# A minibinder against a Castellaniella DUF6573 family protein

The surface covered by the binder on this target, a DUF6573 family protein from Castellaniella, comprised part of a helix, neighbouring strands and nearby loops. It mixed hydrophobic side chains with polar and charged ones.

Target sequence: MNTYEVGHGNRLSSRAQAIRDGRLIDITRQAGRVGFRVPVAITRAAWQDCVEWADTTASHETEDCRLHDLLRELNERAVLASELDPEGVALMRFYRVPAGAEHTVAEVTTLALHSGMDEHDMPIITISLAGEADYSAA

The starting design was a helical minibinder of 90 residues: MSEEEARAEARRLYRAMADMKEEVLRRLEAATDPEERRRLEEKRREKMPELFRLLLFGPLEQVEATYKLIEETMAEYGLKEEFRRRLAAR

Predicted structure:
């Protein structure tokens, strides 16, 4: 009977550990530029799917634009409003050109936004692929 | 207000709103009229997620407007003054 709710995402500093280990990427600064008011992180898998752009000398500039587009879309999608509350999960359909694509045709993926609070009652957001395993369970 | 002050205010509002979830549920459970209970429950499901979203992101100049929307929503439950007290404690 000692089942505890550990799904708050950061009680044991697992969020800080995930960022240190590269399982989460801290994007708080970039999110702030588009109007986010809380710390934001994205999983490595979501980063690789939606942001990372391999094999070019301008990859950082491309990644910056792709991240900006993702974060801007978060502010504009109606589906987020109906699902987002404390400790809730919201799904977002997001169109991007997959990394390494031969054509510039956008394809849809589904992202999950996880909201919650850290151990200091700071509201936080984590962005993952839909159905992704819990990043905090190392 | 500065950008940093607006962010801090939005976080404070978010925490106070999170505190109010239990009070809203208590108000719903206390309602004796089934039609009124249904209306308040539908309003909760419709409005609370939108208010939380508006506090987490969006243009910083909308934070004060969001505060007003929260007060209007809490007033539907008779909780406007309770919300103000909890906000002051945060």
């Amino acid at each position: 009977m000692n089942t505890y709710e550990v799904g708050h995402g950061n009680r044991l500093s697992s969020r800080a550990q995930a960022i240190r280990d590269g399982r989460l990427i801290d994007i708080t600064r970039q999110a702030g530029r588009v109007g986010f008011r809380v710390p934001v992180a994205i999983t490595r898998a979501a980063w690789q799917d939606c942001v990372e752009w391999a094999d070019t000398t301008a990859s950082h500039e491309t990644e910056d634009c792709r991240l900006h587009d993702l974060l801007r879309e978060l502010n504009e999608r109606a589906v987020l409003a109906s699902e987002l509350d404390p400790e809730g999960v919201a799904l977002m359909r997001f169109y991007r050109v997959p990394a390494g694509a031969e054509h510039t045709v956008a394809e849809v993926t589904t992202l999950a936004l996880h909201s919650g609070m850290d151990e200091h009652d700071m509201p936080i957001i984590t962005i993952s692929l839909a159905g992704e395993a819990d990043y905090s369970a190392a | 207000m500065s950008e940093e002050e607006a962010r801090a205010e939005a976080r404070r509002l978010y925490r106070a709103m999170a505190d109010m979830k239990e009070e809203v549920l208590r108000r719903l459970e206390a309602a004796t009229d089934p039609e009124e209970r249904r209306r308040l429950e539908e309003k909760r499901r419709e409005k609370m997620p939108e208010l939380f979203r508006l506090l987490l992101f969006g243009p910083l100049e909308q934070v004060e407007a969001t505060y007003k929307l929260i007060e209007e929503t809490m007033a539907e439950y008779g909780l406007k003054e309770e919300f103000r007290r909890r906000l002051a404690a945060r």

All structures here were predicted, and each outcome came from scoring a modelled interface, with nothing measured experimentally. Each variant was made from the best design so far, the incumbent, and compared with it. Swaps always refer to binder residues.

Variant 1. V63E put an acid in place of a valine in helix 3. The starting design had no reliable placement on the target, so the valine had no assignable contacts. The variant was inferior by the score. It could not be placed reliably either, which left no structural explanation.

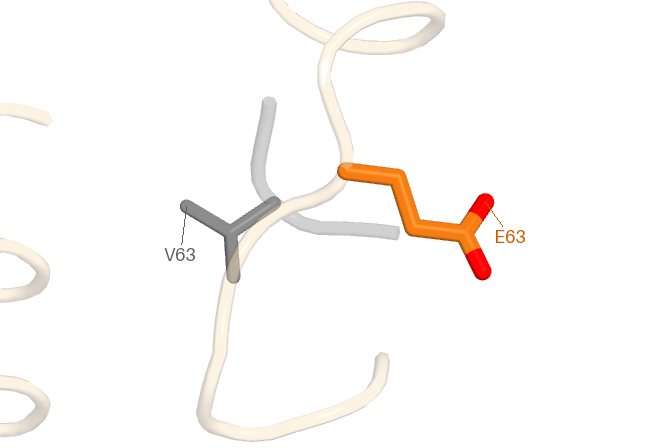
V63E is shown with the old binder laid onto the new pose, the old side chain gray and the new one orange; target residues, blue in close-ups, are too distant to be drawn. Only one of the repeated predictions is pictured each time, with dashes for its possible hydrogen bonds; some don't hold up in repeat predictions, and the text doesn't count them.

Variant 2. F57M exchanged an aromatic ring for a flexible chain in the loop after helix 2, again with no dependable contacts beforehand. It outperformed the starting design in silico and became the incumbent. The binder now had a credible pose, with M57 against target F36 and A78. Methionine probably fitted this hydrophobic patch more easily than a rigid ring.

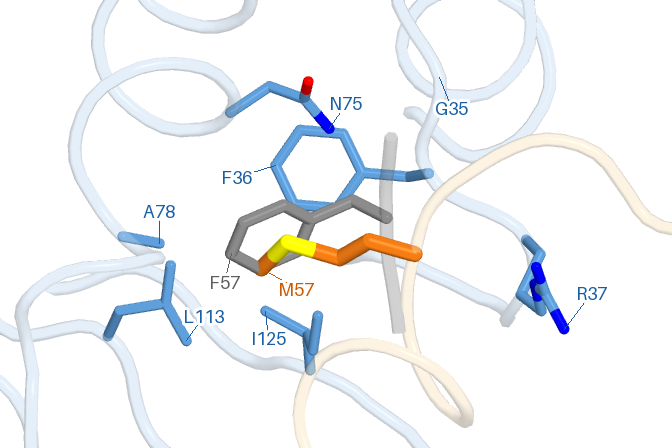
F57M is shown among target F36, R37, N75, A78, L113 and I125.

Variant 3. R45D reversed the charge of a helix 2 residue that had no consistent contact with the target. The modelled interface deteriorated sharply, and the pose became uncertain. Contacts did not explain this, though aspartate, a poor helix former, may have unsettled the binder itself.

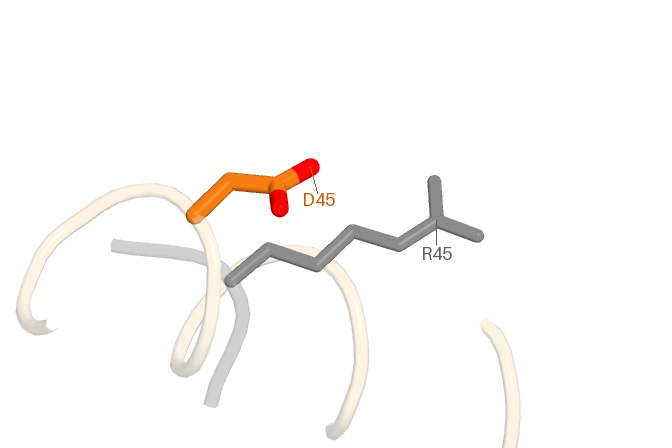
R45D is shown with no target residue near enough to draw.

Variant 4. P59L replaced a loop proline whose backbone hydrogen-bonded to target R37. This variant was expected to be a much weaker binder. No trustworthy pose remained, suggesting that proline's rigidity had helped hold the loop in shape for R37.

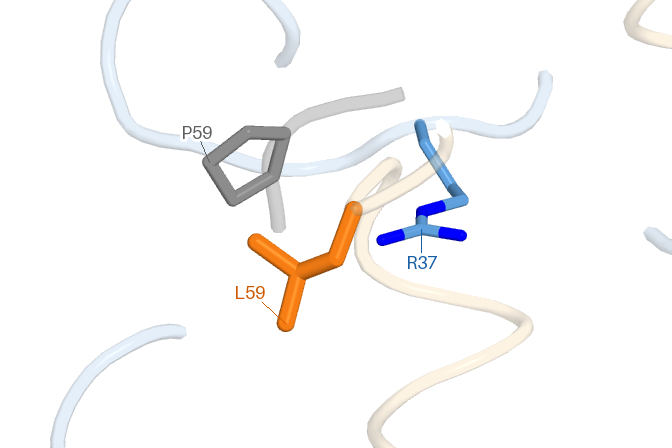
P59L is shown near target R37, with the variant laid onto the earlier pose.

Variant 5. L54K+M57P changed a helix 2 leucine, whose backbone bonded to target R37, and the methionine lying against target F36 and A78. The pair underperformed badly in silico, with no definite placement. Proline could have removed hydrophobic contact and distorted the loop, but this variant alone could not separate the swaps.

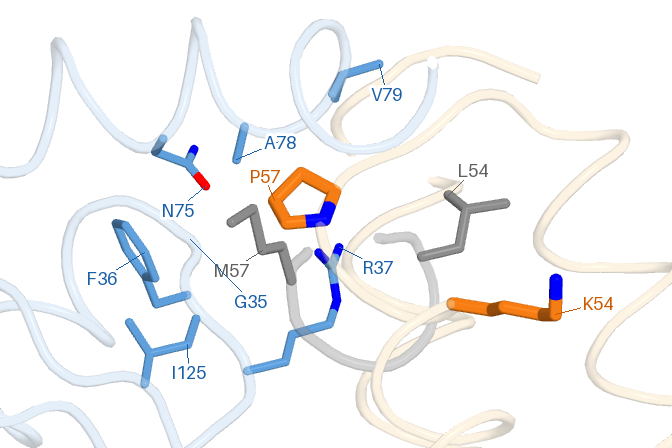
L54K+M57P is shown with target F36, R37, N75, A78 and V79.

Variant 6. G58A added a methyl group to the loop glycine, another backbone partner of target R37. By the score, the result was far inferior, and its position on the target was unresolved. The loop may have needed a backbone conformation that glycine adopts more readily than other residues.

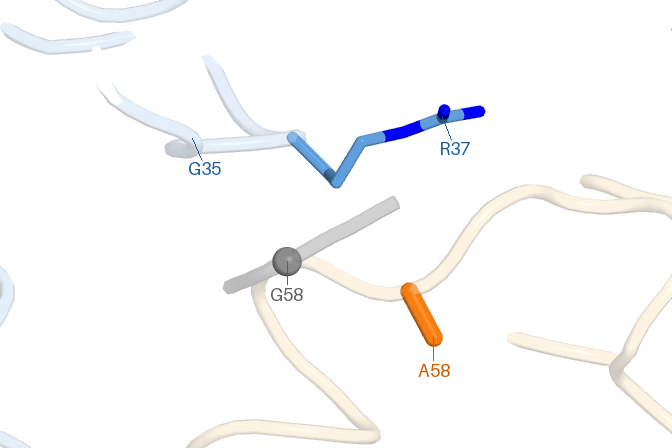
G58A is shown beside target G35 and R37.

Variant 7. Y14S+P59E replaced a helix 1 tyrosine resting on target P86, M117 and P123, along with the proline whose backbone bonded to target R37. The modelled interface deteriorated greatly, leaving no dependable pose. Losing the aromatic surface, loosening the loop, or both could have been responsible.

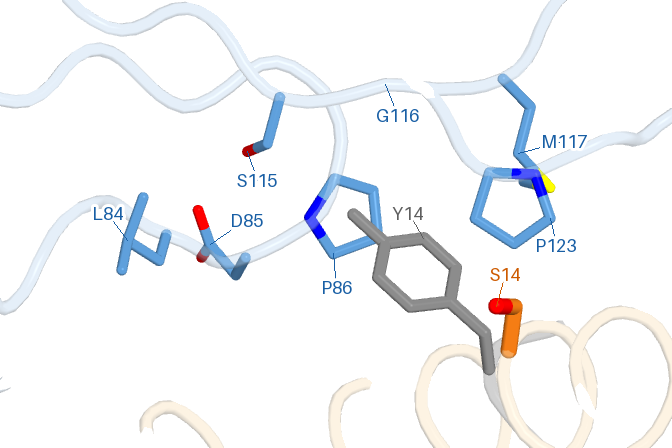
Y14S is shown near target P86, S115, M117 and P123, with the variant laid onto the earlier pose.

Variant 8. M57N put a short amide where methionine had touched target F36 and A78. A much weaker binder was expected, and the prediction did not settle on a pose. Asparagine was probably too short and polar for this patch.

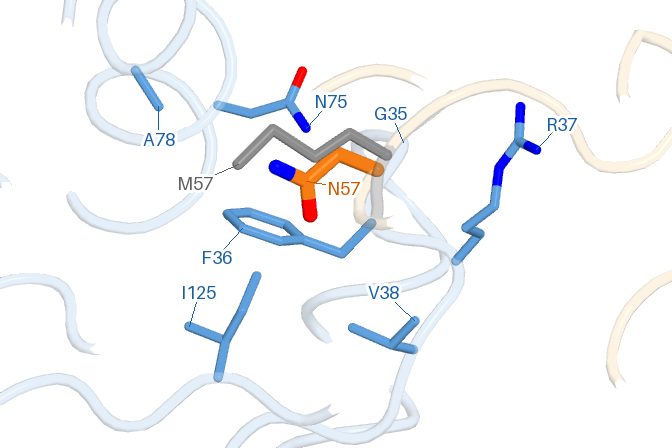
M57N is shown near target F36, N75, A78 and I125, with the variant laid onto the earlier pose.

Variant 9. L54K, this time alone, replaced the leucine whose backbone bonded to target R37. It was far superior by the score and was carried forward with F57M. K54 kept that bond, and binder R15 gained contact with target P123, modest changes that did not fully explain so large a gain. The result pointed to M57P as the likely problem in variant 5: a useful swap can be hidden by its partner.

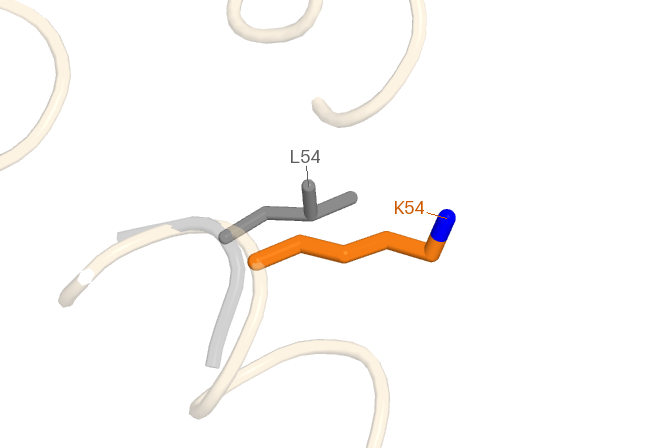
L54K is shown with no target residue within drawing distance.

Variant 10. R11I+K21R altered helix 1. R11 had hydrogen-bonded to the backbone of target R37 and lain against M122 and P123, while K21 only grazed target D85 and P86. The modelled interface improved, and both swaps joined the incumbent. I11 touched target V38, M122 and P123, whereas R21 had no lasting contact. Binder R7 took over bonding to the R37 backbone, and binder R53 reached target A90 and the backbone of A78. Binder R15 lost contact with target M117 and P123, as did binder L60 with R37. Isoleucine plausibly suited its hydrophobic neighbours, although neither swap was tested alone.

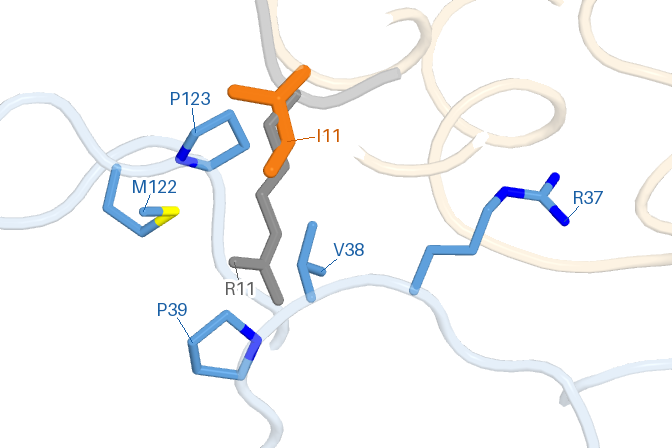
R11I is shown with target R37, V38, P39, M122 and P123.

Variant 11. Y14K replaced the tyrosine that now hydrogen-bonded to target S115 and the G116 backbone while covering M117 and P123. In silico, it underperformed the incumbent by a wide margin. The binder lost its defined pose, probably because a flexible, charged lysine could not reproduce the flat ring and its precisely held hydroxyl.

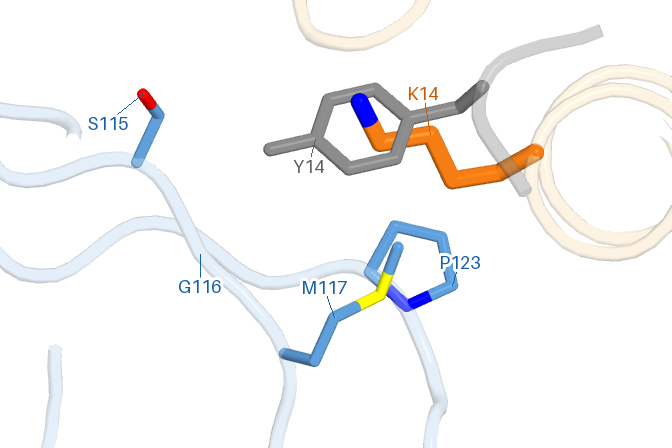
Y14K is shown facing target S115, G116, M117 and P123.

Variant 12. L55Y enlarged a helix 2 residue that contacted target R37 through its backbone. The variant was far inferior by the score and could not be placed with confidence. Tyrosine offers the same backbone atoms, so its bulk may have disturbed the end of the helix that presented them.

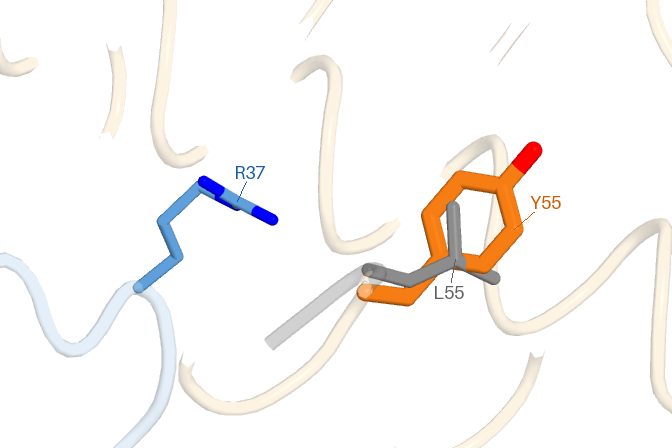
L55Y is shown next to target R37.

Variant 13. M57F restored the original phenylalanine. By this stage methionine touched target F36, N75, V79 and L113, and its backbone bonded to R37. The reversion was expected to be a much weaker binder. F57 kept the backbone bond and lay against F36, A78, V79 and I125. Elsewhere, binder Y14 lost its bond to target S115, R15 its salt bridge to target D121, and R53 its bond to the target A78 backbone. The ring apparently fitted only at the expense of polar contacts across the interface.

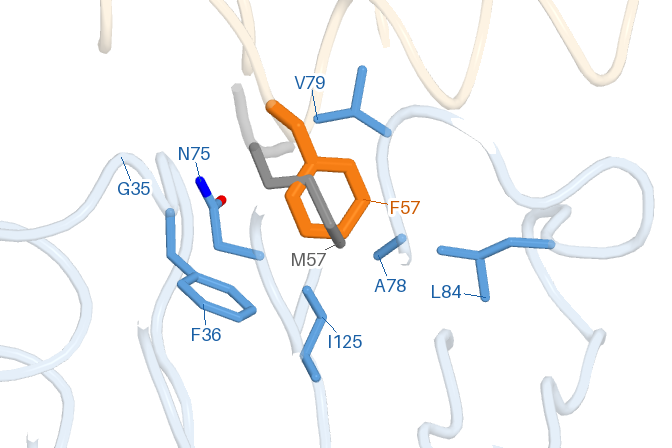
M57F is shown among target F36, N75, A78, V79 and I125.

Variant 14. G58D introduced an acid at the glycine whose backbone now bonded to both target R37 and N75. The modelled interface deteriorated markedly. D58 retained only the R37 bond. Binder L60 gained contact with R37, but M57 lost its backbone bond there, and R15 lost its salt bridge to target D121. As with alanine, a side chain probably strained the loop, and a nearby positive charge did not compensate.

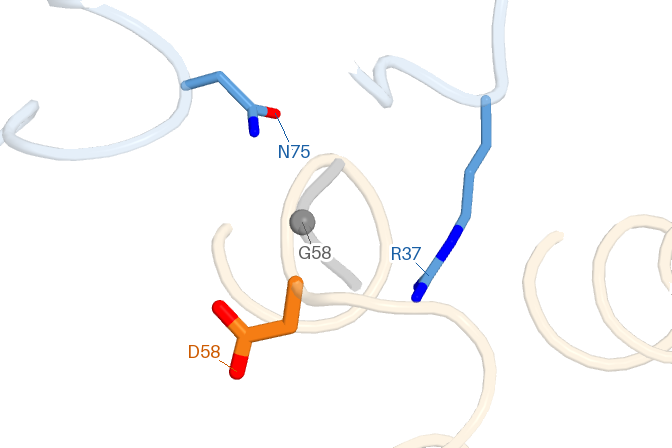
G58D is shown with target R37 and N75.

Variant 15. G58Y+V63R replaced the same glycine, bonded to target R37 and N75, and the helix 3 valine that leaned on R37. The pair underperformed heavily in silico. Y58 only brushed R37, and R63 found no stable partner. Binder E3 gained a salt bridge to R37 and A10 came against it, but R7 lost its bond to the R37 backbone and Y14 its bonds to target S115 and G116. Either swap could have upset the fit around R37.

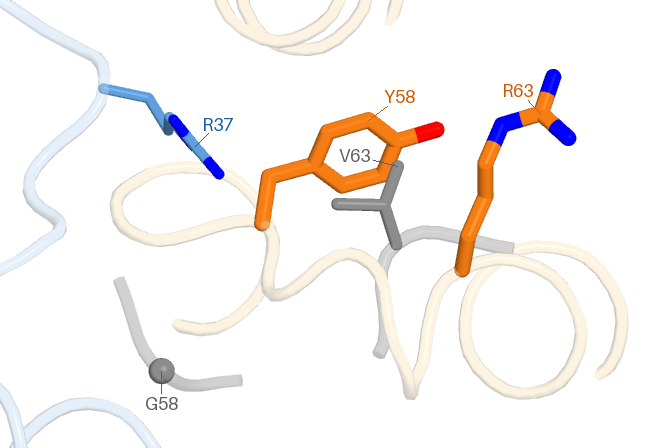
G58Y+V63R is shown near target R37, with the old binder laid onto the new pose.

Variant 16. R15N shortened a helix 1 arginine that lay against target D121, formed a salt bridge with it and bonded to its backbone. The variant proved far inferior by the score. N15 kept the hydrogen bond and touched target M117, and binder L60 met target R37. The salt bridge was gone, however, suggesting that arginine's charge and reach mattered more than the added contacts.

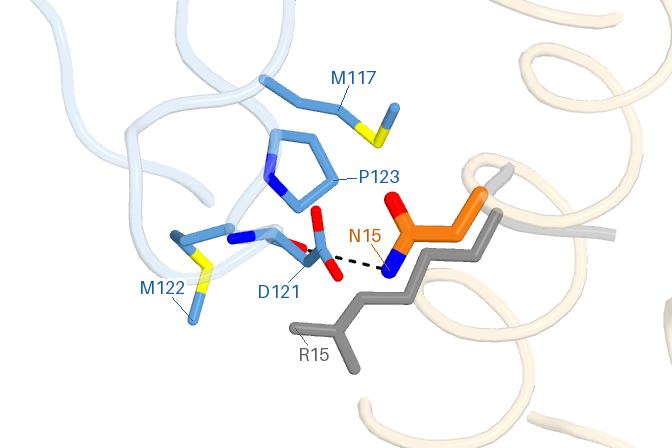
R15N is shown with target M117, D121, M122 and P123.

Variant 17. Y14F+K54Q removed the hydroxyl from the tyrosine bonded to target S115 and G116, and the charge from the lysine that touched target V79 and bonded through its backbone to R37. This design was expected to bind much more weakly, and its pose shifted. F14 still covered target M117 and P123 but made no hydrogen bonds, while Q54 kept the R37 bond and left V79. Binder M57 also left V79 and traded its R37 bond for one to target N75. Binder R53 lost target A90, while F52 and L60 met target L84 and R37, respectively. The hydroxyl and the lysine may each have mattered, but their effects were not separated.

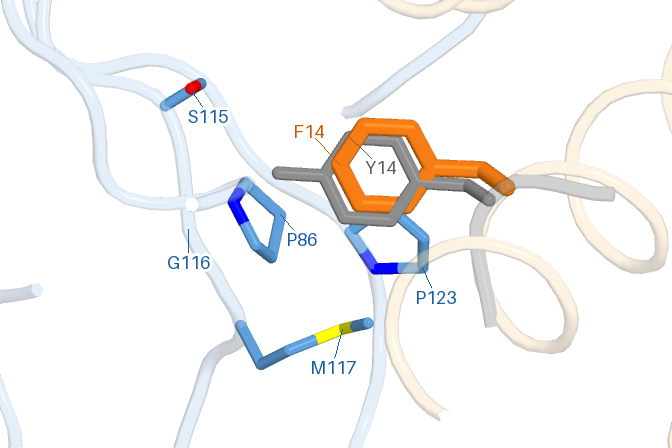
Y14F is shown beside target P86, S115, G116, M117 and P123.

Variant 18. G58W placed the largest side chain at the glycine bonded to target R37 and N75. The modelled interface deteriorated severely. W58 kept the R37 bond and touched target V79, but lost N75. Binder M57 and L60 gained contact with target A78 and R37, respectively, yet hydrogen bonds disappeared between binder Y14 and target S115, R53 and target A78, and M57 and target R37. Extra hydrophobic contact apparently could not offset the loss of glycine's loop geometry.

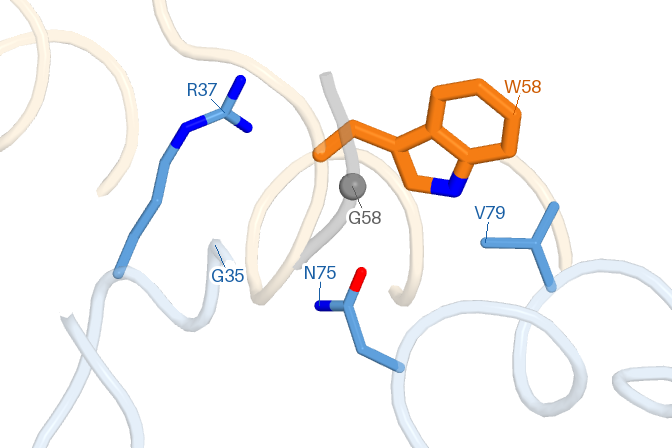
G58W is shown with target G35, R37, N75 and V79.

The best design overall was variant 10, which carried R11I+K21R+L54K+F57M. It was far superior to the start by the score, and its interface was predicted with confidence.

Final sequence: MSEEEARAEAIRLYRAMADMREEVLRRLEAATDPEERRRLEEKRREKMPELFRKLLMGPLEQVEATYKLIEETMAEYGLKEEFRRRLAAR

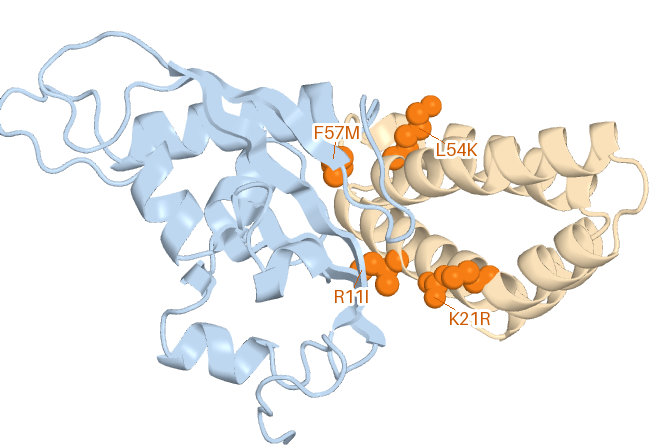
The final complex is shown with the target pale blue, the binder pale orange and the side chains changed by R11I+K21R+L54K+F57M as orange spheres.

On this target, the predictions favored a binder that surrounded target R37. The backbone of binder residues 54 to 58 hydrogen-bonded to it, with R7 and V63 alongside. This segment did best with lysine at 54, leucine at 55, glycine at 58 and proline at 59. It also supplied hydrophobic contact, through L56 on target V38 and I125 and a flexible methionine at 57 on target F36, N75, V79 and L113. Nearby, binder R53 bonded to the backbone of target A78 and V79.

Along helix 1, the favored design had a hydrophobic isoleucine at 11 against target V38, M122 and P123, and a tyrosine at 14 that combined ring contact with hydrogen bonds to target S115 and G116. A long, positive arginine at 15 paired with target D121, as did binder R90.

The predictions argued against replacing glycine 58, and against phenylalanine, asparagine or probably proline at 57. They also disfavored leucine at 59, tyrosine at 55, lysine at 14, asparagine at 15 and, away from the interface, aspartate at 45. New contacts did not pay off in the models when they cost the hydrogen bonds of Y14 or the salt bridge of R15.